Mutating a nanobody against an EFTu/EF1A C-terminal domain

The target is a translation elongation factor EFTu/EF1A C-terminal domain-containing protein from Xanthomonadaceae.

Target sequence: MNPDVAIEVRFKTPDEGGRTKSIKAQTYSCPMLIDEEGYDCRLLLKGDEILLGERYVIDVKFMNADLVLPKLFVDKAISLWEGKIIATGRILRIYS

Starting nanobody, numbered sequentially like the target: QVQLVESGGGVVQPGRSLRLSCAASGSIFRIAQTGWYRQAPGKQRELVASIISFGGETNYADSVKGRFTISRDNSKNTMYLQMNSLKPEDTAVYYCYAFAKLYFNDIGSIYKIYWGQGTQVTVSS

Co-folded model of the target and the binder:
Amino acid sequence: MNPDVAIEVRFKTPDEGGRTKSIKAQTYSCPMLIDEEGYDCRLLLKGDEILLGERYVIDVKFMNADLVLPKLFVDKAISLWEGKIIATGRILRIYS
Amino acid sequence: QVQLVESGGGVVQPGRSLRLSCAASGSIFRIAQTGWYRQAPGKQRELVASIISFGGETNYADSVKGRFTISRDNSKNTMYLQMNSLKPEDTAVYYCYAFAKLYFNDIGSIYKIYWGQGTQVTVSS
Repeated sequence: MNPDVAIEVRFKTPDEGGRTKSIKAQTYSCPMLIDEEGYDCRLLLKGDEILLGERYVIDVKFMNADLVLPKLFVDKAISLWEGKIIATGRILRIYS
Repeated sequence: QVQLVESGGGVVQPGRSLRLSCAASGSIFRIAQTGWYRQAPGKQRELVASIISFGGETNYADSVKGRFTISRDNSKNTMYLQMNSLKPEDTAVYYCYAFAKLYFNDIGSIYKIYWGQGTQVTVSS
């Protein structure tokens, strides 16, 4: 799977209102919020465990990349949504 | 488009109750989830409570569990936050929000989050 961007992102701790459990999976799917708009995306975790409160660089594939990529630039602020904001970060790299 | 109007904020003594309201209008059946965030001075905006449109499942921040209750009146397109046993730590601007699905297709969905203007809740003696 070819990623569209890399993000630098931190998942909120439970005390900050984030998830209660870490993530360990090949992929993790959620909307990414860019300003007040959300776009379904897939985080390419490759089986790594993502600990809450730690910063990671994660490759991301968008389901509707042609609609979202024109809105992005390096350092653009983003958030991840799982019924609430669970992570915040920025666009680190755009692979196009 | 969705418009959200909050009301019900105010100044109360610790231990008292307030009830916040959030009236929604516009393209409201696209709303998948509604709820409340709050922001205290010098802090980040945090989720207080949410309710899913389909099925009505609720979620609460640990700091408000057992004291706050979110509910919805679909006939009035209005959501409520009953805030009991208020503490000084609950002092904040409370914002209602709606998370709406704008498009869906076989590949994925596009969403919009809408915010109300905010209503001040102050808990002090």

All structures and binding effects described here are predicted by computation, and none has been measured.

Step 1 is Ile110Tyr in CDR3, and it ranks far lower than the starting design. Ile110 rests against target Tyr39. The tyrosine keeps that contact and reaches target Glu37, while binder Trp115 gains a hydrogen bond to target Glu36. However, binder Ser109 loses its backbone hydrogen bonding to target Asp40, which suggests that the bulky ring pushes the loop off the target's strand. The starting design remains the incumbent.

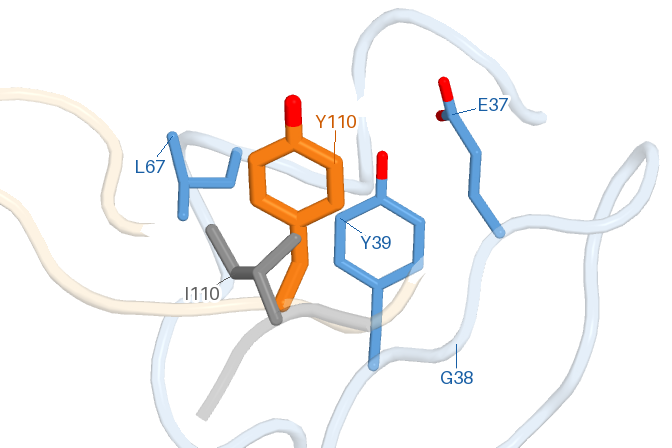
Ile110Tyr near target Glu37, Tyr39 and Leu67, with the old side chain in gray, the new one in orange and target residues in blue. Only one of the repeated predictions is pictured each time, with dashes for its possible hydrogen bonds; only those that persist from model to model count as bonds in the text.

Step 2, Ile107Lys in CDR3, is predicted to strengthen binding. The isoleucine only grazes target Met63 and Asn64, whereas the lysine lies against Met63. Its long hydrocarbon stem can probably cover the methionine while leaving the charged tip in water. This becomes the incumbent.

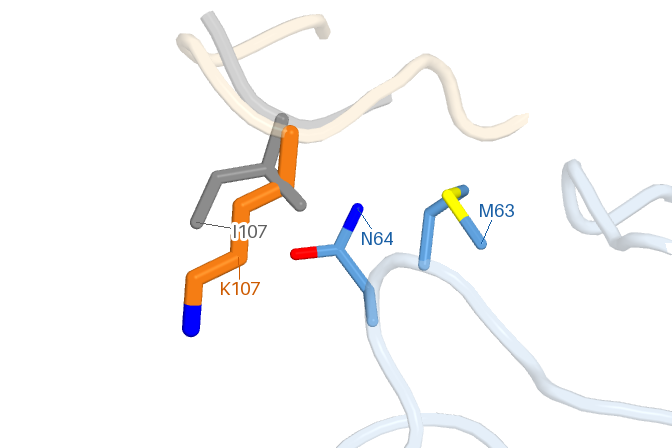
Ile107Lys beside target Met63 and Asn64.

Step 3 combines Tyr97Arg and Gly108Lys in CDR3, for a large predicted loss. Tyr97 packs against target Trp81, and Gly108 sits at the fringe of target Asp40, Met63 and Asn64. The variant cannot be placed reliably, so its contacts are unknown. Losing the aromatic ring or crowding the glycine's position could each be responsible, and neither mutation is kept.

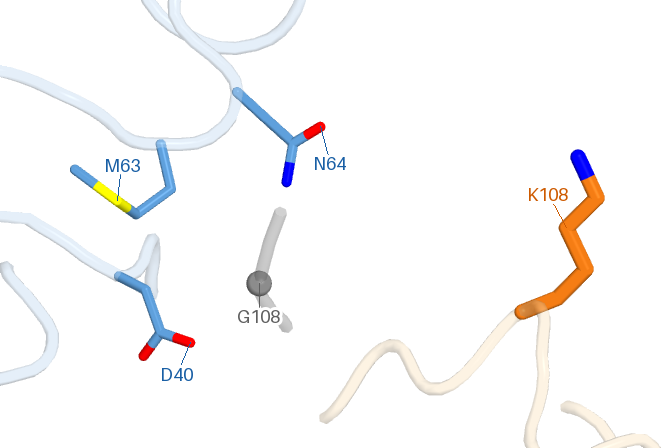
Gly108Lys laid onto the earlier design's pose, near target Asp40, Met63 and Asn64.

Step 4 makes Gln33Glu in CDR1 and ranks far below the incumbent. Gln33 hydrogen-bonds to the backbone of target Gly83, while glutamate only packs there, plausibly because a carboxylate has no hydrogen to donate to a carbonyl. Binder Phe99 gains contact with target Pro31, but binder Tyr37 loses its bond to the target's Ile85 backbone, and binder Tyr111 lets go of target Asp40.

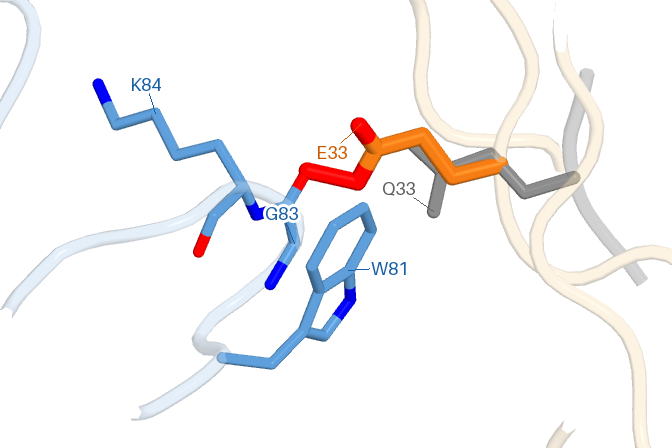
Gln33Glu with target Trp81, Gly83 and Lys84.

In step 5, Gln33Ile with Ile110Val is predicted to weaken binding. Isoleucine at 33 touches target Gly83 but cannot hydrogen-bond through its side chain. Valine at 110 holds on to target Tyr39 and gives up target Leu67. The missing bond to Gly83 is a reasonable suspect, given step 4, though this pair does not separate the effects. The incumbent stays.

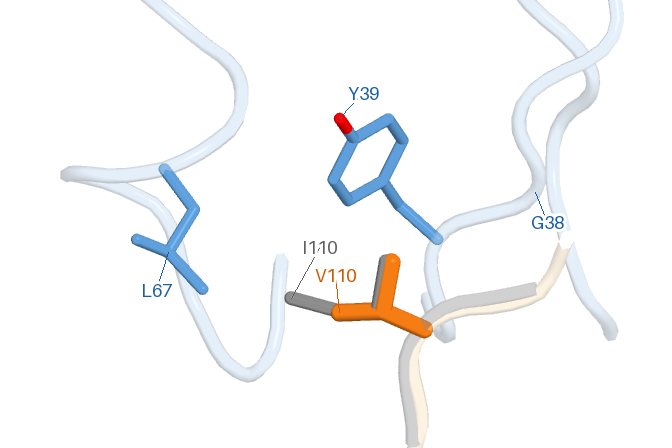
Ile110Val near target Gly38, Tyr39 and Leu67.

Step 6 pairs Lys112Gln with Ile113Val in CDR3 and ranks lower. Position 112 trades packing on target Glu36 for a hydrogen bond to its backbone. Val113 keeps the backbone pairing with Glu36 and touches target Leu33, but no longer reaches target Trp81. The cost may lie in that lost packing or in removing a positive charge beside acidic residues, and the pair is dropped.

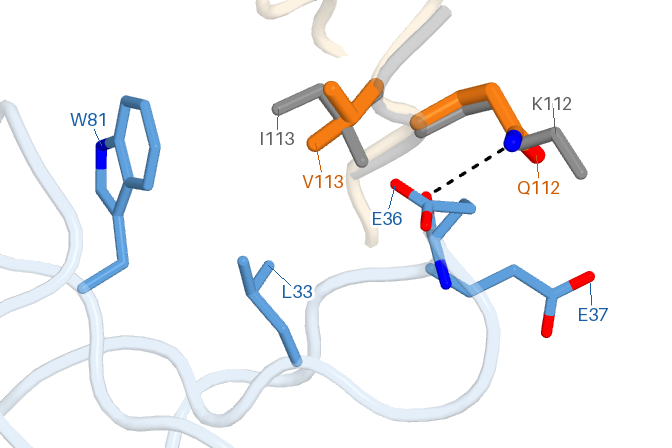
Lys112Gln and Ile113Val among target Leu33, Glu36, Glu37 and Trp81.

Step 7, Ile110Val with Ile113Leu, gives a predicted gain. Val110 again keeps target Tyr39 and releases target Leu67, which binder Tyr103 now contacts. Leu113 preserves the backbone bond to target Glu36 and the packing on Glu36 and Trp81. Leucine may fit that surface better, though neither mutation can be credited alone. Both join Lys107 in the new incumbent, and valine's presence here makes Gln33Ile the likelier problem in step 5.

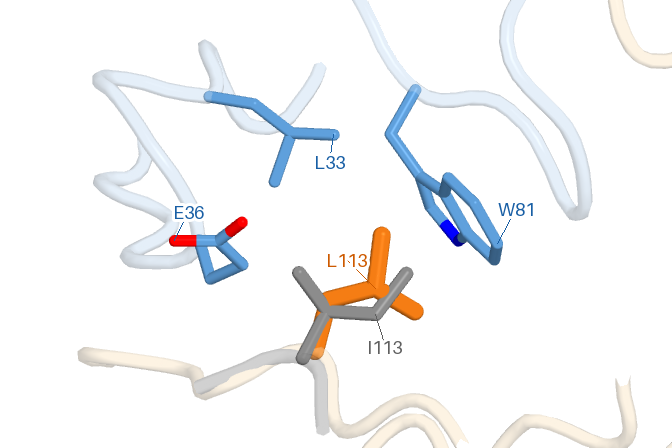
Ile113Leu with target Leu33, Glu36 and Trp81.

Step 8 brings Gln33Pro, Tyr97Asp, Asn105Ser and Lys112Arg, and ranks much lower. Arg112 forms a salt bridge with target Glu37, but Pro33 loses target Gly83, Asp97 hardly reaches target Trp81, and Ser105 in CDR3 drops the hydrogen bond to target Asn64. Binder Tyr37, Tyr103 and Lys107 also lose contacts, and binder Asp62 comes close to the similarly charged target Asp15. The salt bridge apparently cannot offset so much disruption, so nothing is carried forward.

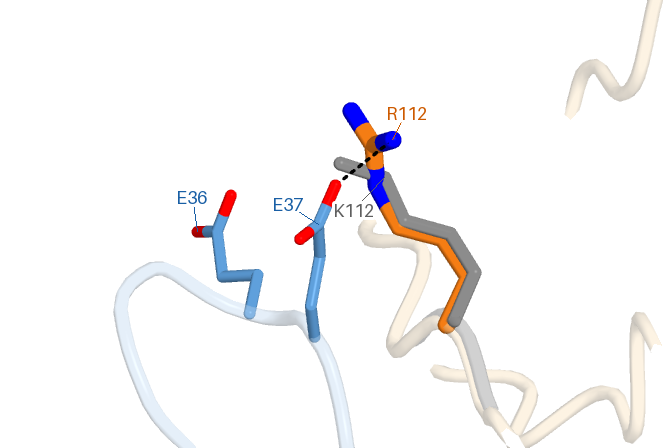
Lys112Arg beside target Glu36 and Glu37.

Step 9 changes CDR3 with Phe99Ser, Lys107Arg, Tyr111Phe and Leu113Tyr, and the predicted loss is large. No dependable pose emerges. In the incumbent, Phe99 and Leu113 pack against target Trp81, Lys107 against target Met63, and Tyr111 against target Pro31, Gly38 and Asp40. Serine removes a ring from the Trp81 patch, and phenylalanine lacks the hydroxyl with which Tyr111 bonds to Asp40. Either could matter, as could the other substitutions.

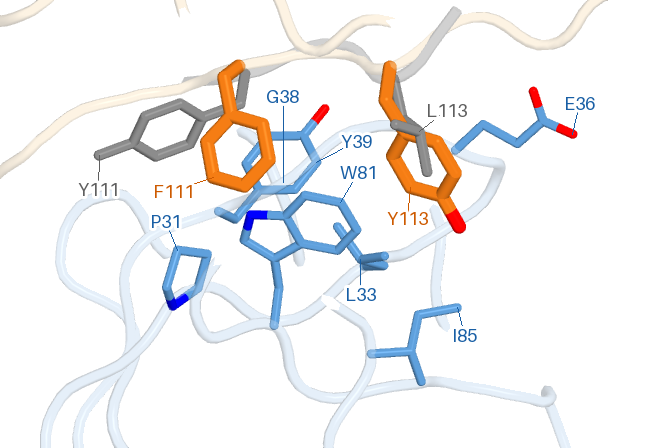
Tyr111Phe and Leu113Tyr with target Pro31, Leu33, Glu36, Gly38, Tyr39 and Trp81.

With Gly108Glu and Leu113Phe, step 10 falls far behind the incumbent. Again the model gives no trustworthy placement. Glutamate would put a negative charge near target Asp40, and phenylalanine may be too bulky for leucine's place against target Glu36 and Trp81, but both explanations are conjecture.

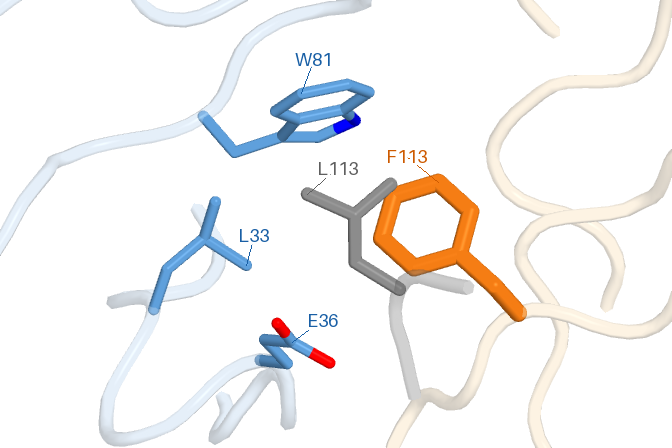
Leu113Phe near target Leu33, Glu36 and Trp81.

Step 11, Lys107Gly plus Lys112Arg, is predicted to weaken binding sharply. The incumbent's lysines rest on target Met63 and Glu36 respectively, and the variant has no reliable pose for comparison. Glycine removes the side chain that covers Met63 and may loosen the loop, although the arginine cannot be cleared of blame.

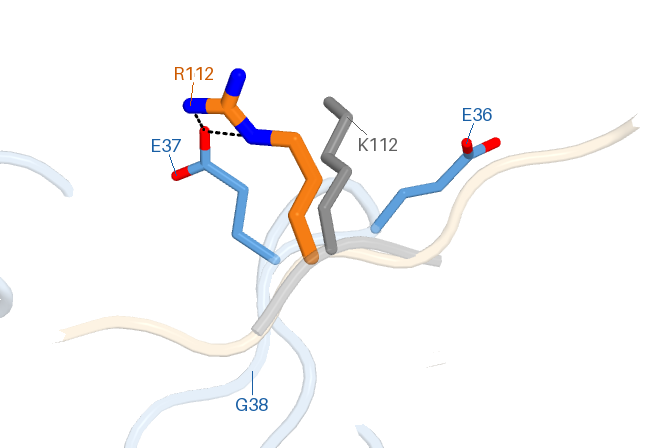
Lys112Arg near target Glu36, Glu37 and Gly38.

Step 12 applies Gln33Glu to the current incumbent and ranks far lower. Packing on target Gly83 survives, but the hydrogen bond to its backbone does not. With no other contacts lost this time, the result points more directly to a need for glutamine's amide, or to a penalty for placing a negative charge here.

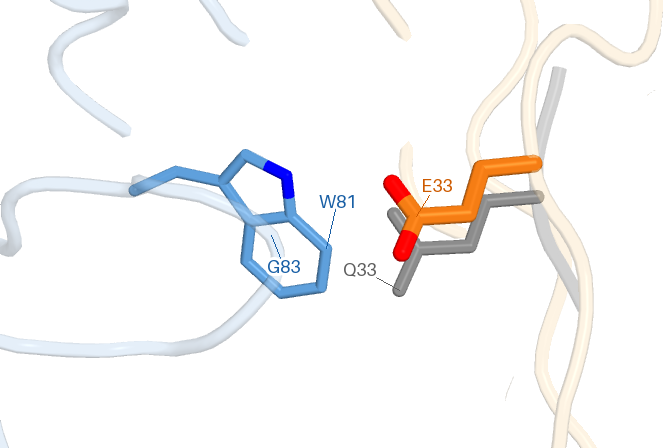
Gln33Glu beside target Trp81 and Gly83.

Step 13 is Asn105Lys, a predicted loss. Asparagine hydrogen-bonds to target Asn64, whereas lysine finds no stable partner, and binder Tyr103 slips off target Leu67. The long, flexible side chain probably suits this close polar contact poorly. Asn105 stays.

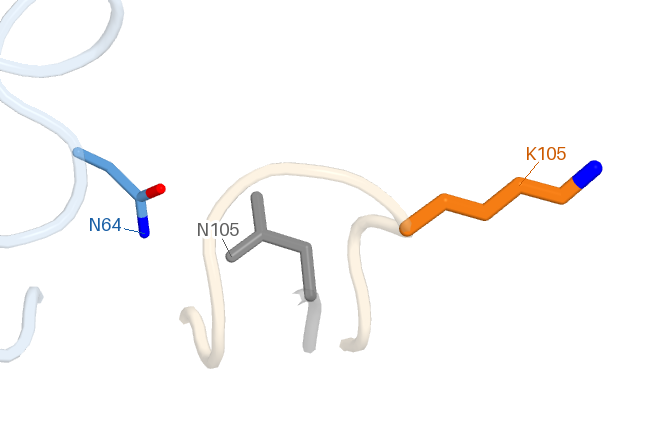
Asn105Lys near target Asn64.

Step 14 combines Ala32Ile, Gly55Ser, Tyr97Phe and Asn105Thr, and ranks higher. Positions 32 in CDR1 and 55 in CDR2 make no lasting target contact before or after. Phe97 still packs on target Trp81, so the hydroxyl seems dispensable, and Thr105 retains the hydrogen bond to target Asn64. These largely unchanged contacts do not explain the gain or show which mutation supplies it. All four enter the incumbent.

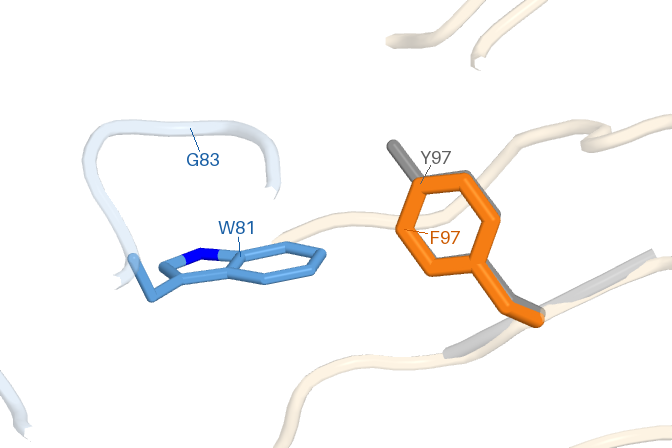
Tyr97Phe with target Trp81 and Gly83.

Step 15, Leu113Ser, produces a large predicted loss. Serine keeps the backbone bond to target Glu36 but gives up the packing on Glu36 and Trp81. Binder Ile32 and Gln33 now contact Trp81, while Gln33 loses its packing on target Gly83 and the framework residues Tyr37 and Leu47 lose target Ile85 and Lys84. Leucine's hydrophobic bulk therefore seems to help seat the whole nanobody, and it is retained.

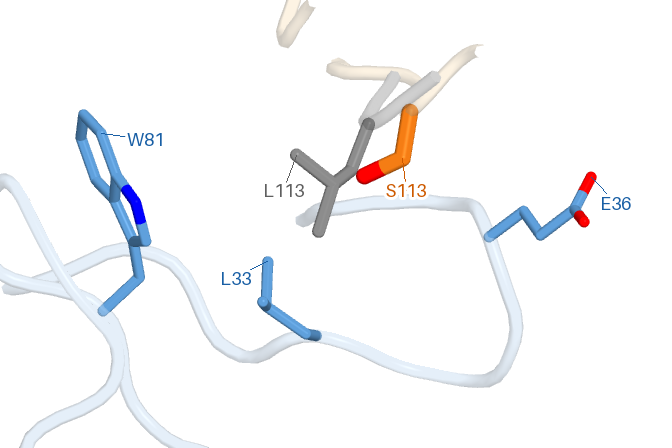
Leu113Ser among target Leu33, Glu36 and Trp81.

Step 16 introduces Gly108Leu, Ser109Thr, Tyr111Gln and Leu113Tyr, and ranks far lower. The incumbent's backbone at these positions bonds to target Asn64, Asp40, Gly38 and Glu36 respectively, while the variant yields no credible pose. Added bulk at 108, 109 or 113, or the missing ring at 111, could upset that pairing.

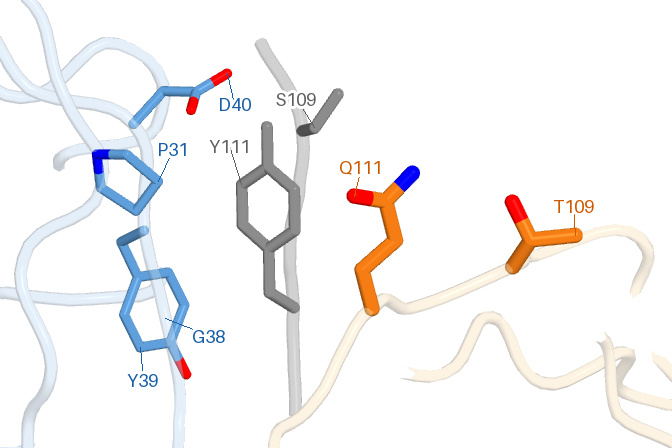
Ser109Thr and Tyr111Gln laid onto the earlier design's pose, with target Pro31, Gly38, Tyr39 and Asp40.

In step 17, Ser109Thr with Tyr111Ile is predicted to weaken binding greatly. The pose is again uncertain. Isoleucine offers neither tyrosine's flat ring against target Pro31 and Gly38 nor its hydroxyl for target Asp40, and threonine adds a branch where the backbone meets Asp40. Their shares of the loss cannot be separated, and the incumbent is unchanged.

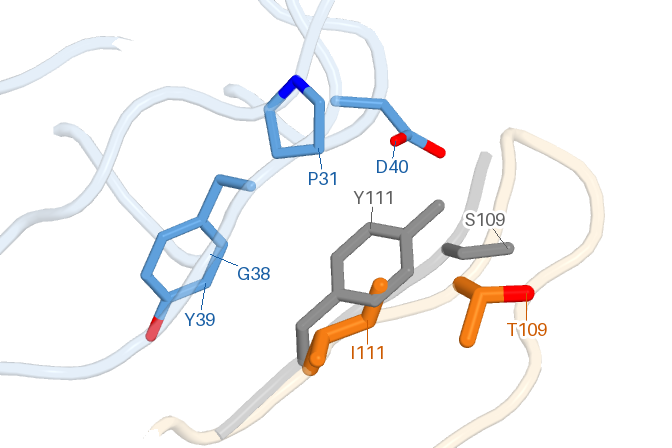
Ser109Thr and Tyr111Ile near target Pro31, Gly38, Tyr39 and Asp40.

The best design is the incumbent from step 14, carrying Ala32Ile, Gly55Ser, Tyr97Phe, Asn105Thr, Ile107Lys, Ile110Val and Ile113Leu. It ranks far above the start, and its interface is predicted with confidence.

Final sequence: QVQLVESGGGVVQPGRSLRLSCAASGSIFRIIQTGWYRQAPGKQRELVASIISFSGETNYADSVKGRFTISRDNSKNTMYLQMNSLKPEDTAVYYCFAFAKLYFTDKGSVYKLYWGQGTQVTVSS

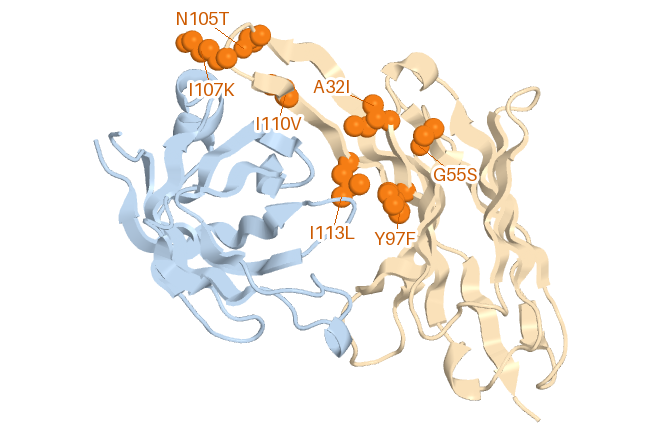
The final complex, with the target in pale blue, the binder in pale orange and side chains that differ from the start as orange spheres.

For this target, the predictions favor a CDR3 whose backbone pairs with target Glu36, Gly38 and Asp40 through binder positions 113, 111 and 109. Along that stretch they favor a modest aliphatic residue at 110 against target Tyr39, tyrosine at 111, and leucine at 113. Target Trp81 is best served by that leucine together with aromatic rings at binder 97 and 99. Binder Gln33 supplies an amide for the target's Gly83 backbone, with framework Tyr37 and Leu47 meeting target Ile85 and Lys84. Elsewhere on the binder, the preferred residues are asparagine or threonine at 105 for target Asn64, lysine at 107 for target Met63, and lysine at 112 for target Glu36.

The clearest things to avoid, by these predictions, are glutamate at binder 33, lysine at 105, tyrosine at 110 and serine at 113. Replacing Gly108, Ser109 or Tyr111, or putting an aromatic ring at 113, also accompanies large predicted losses, though only in combinations that leave the individual cause open.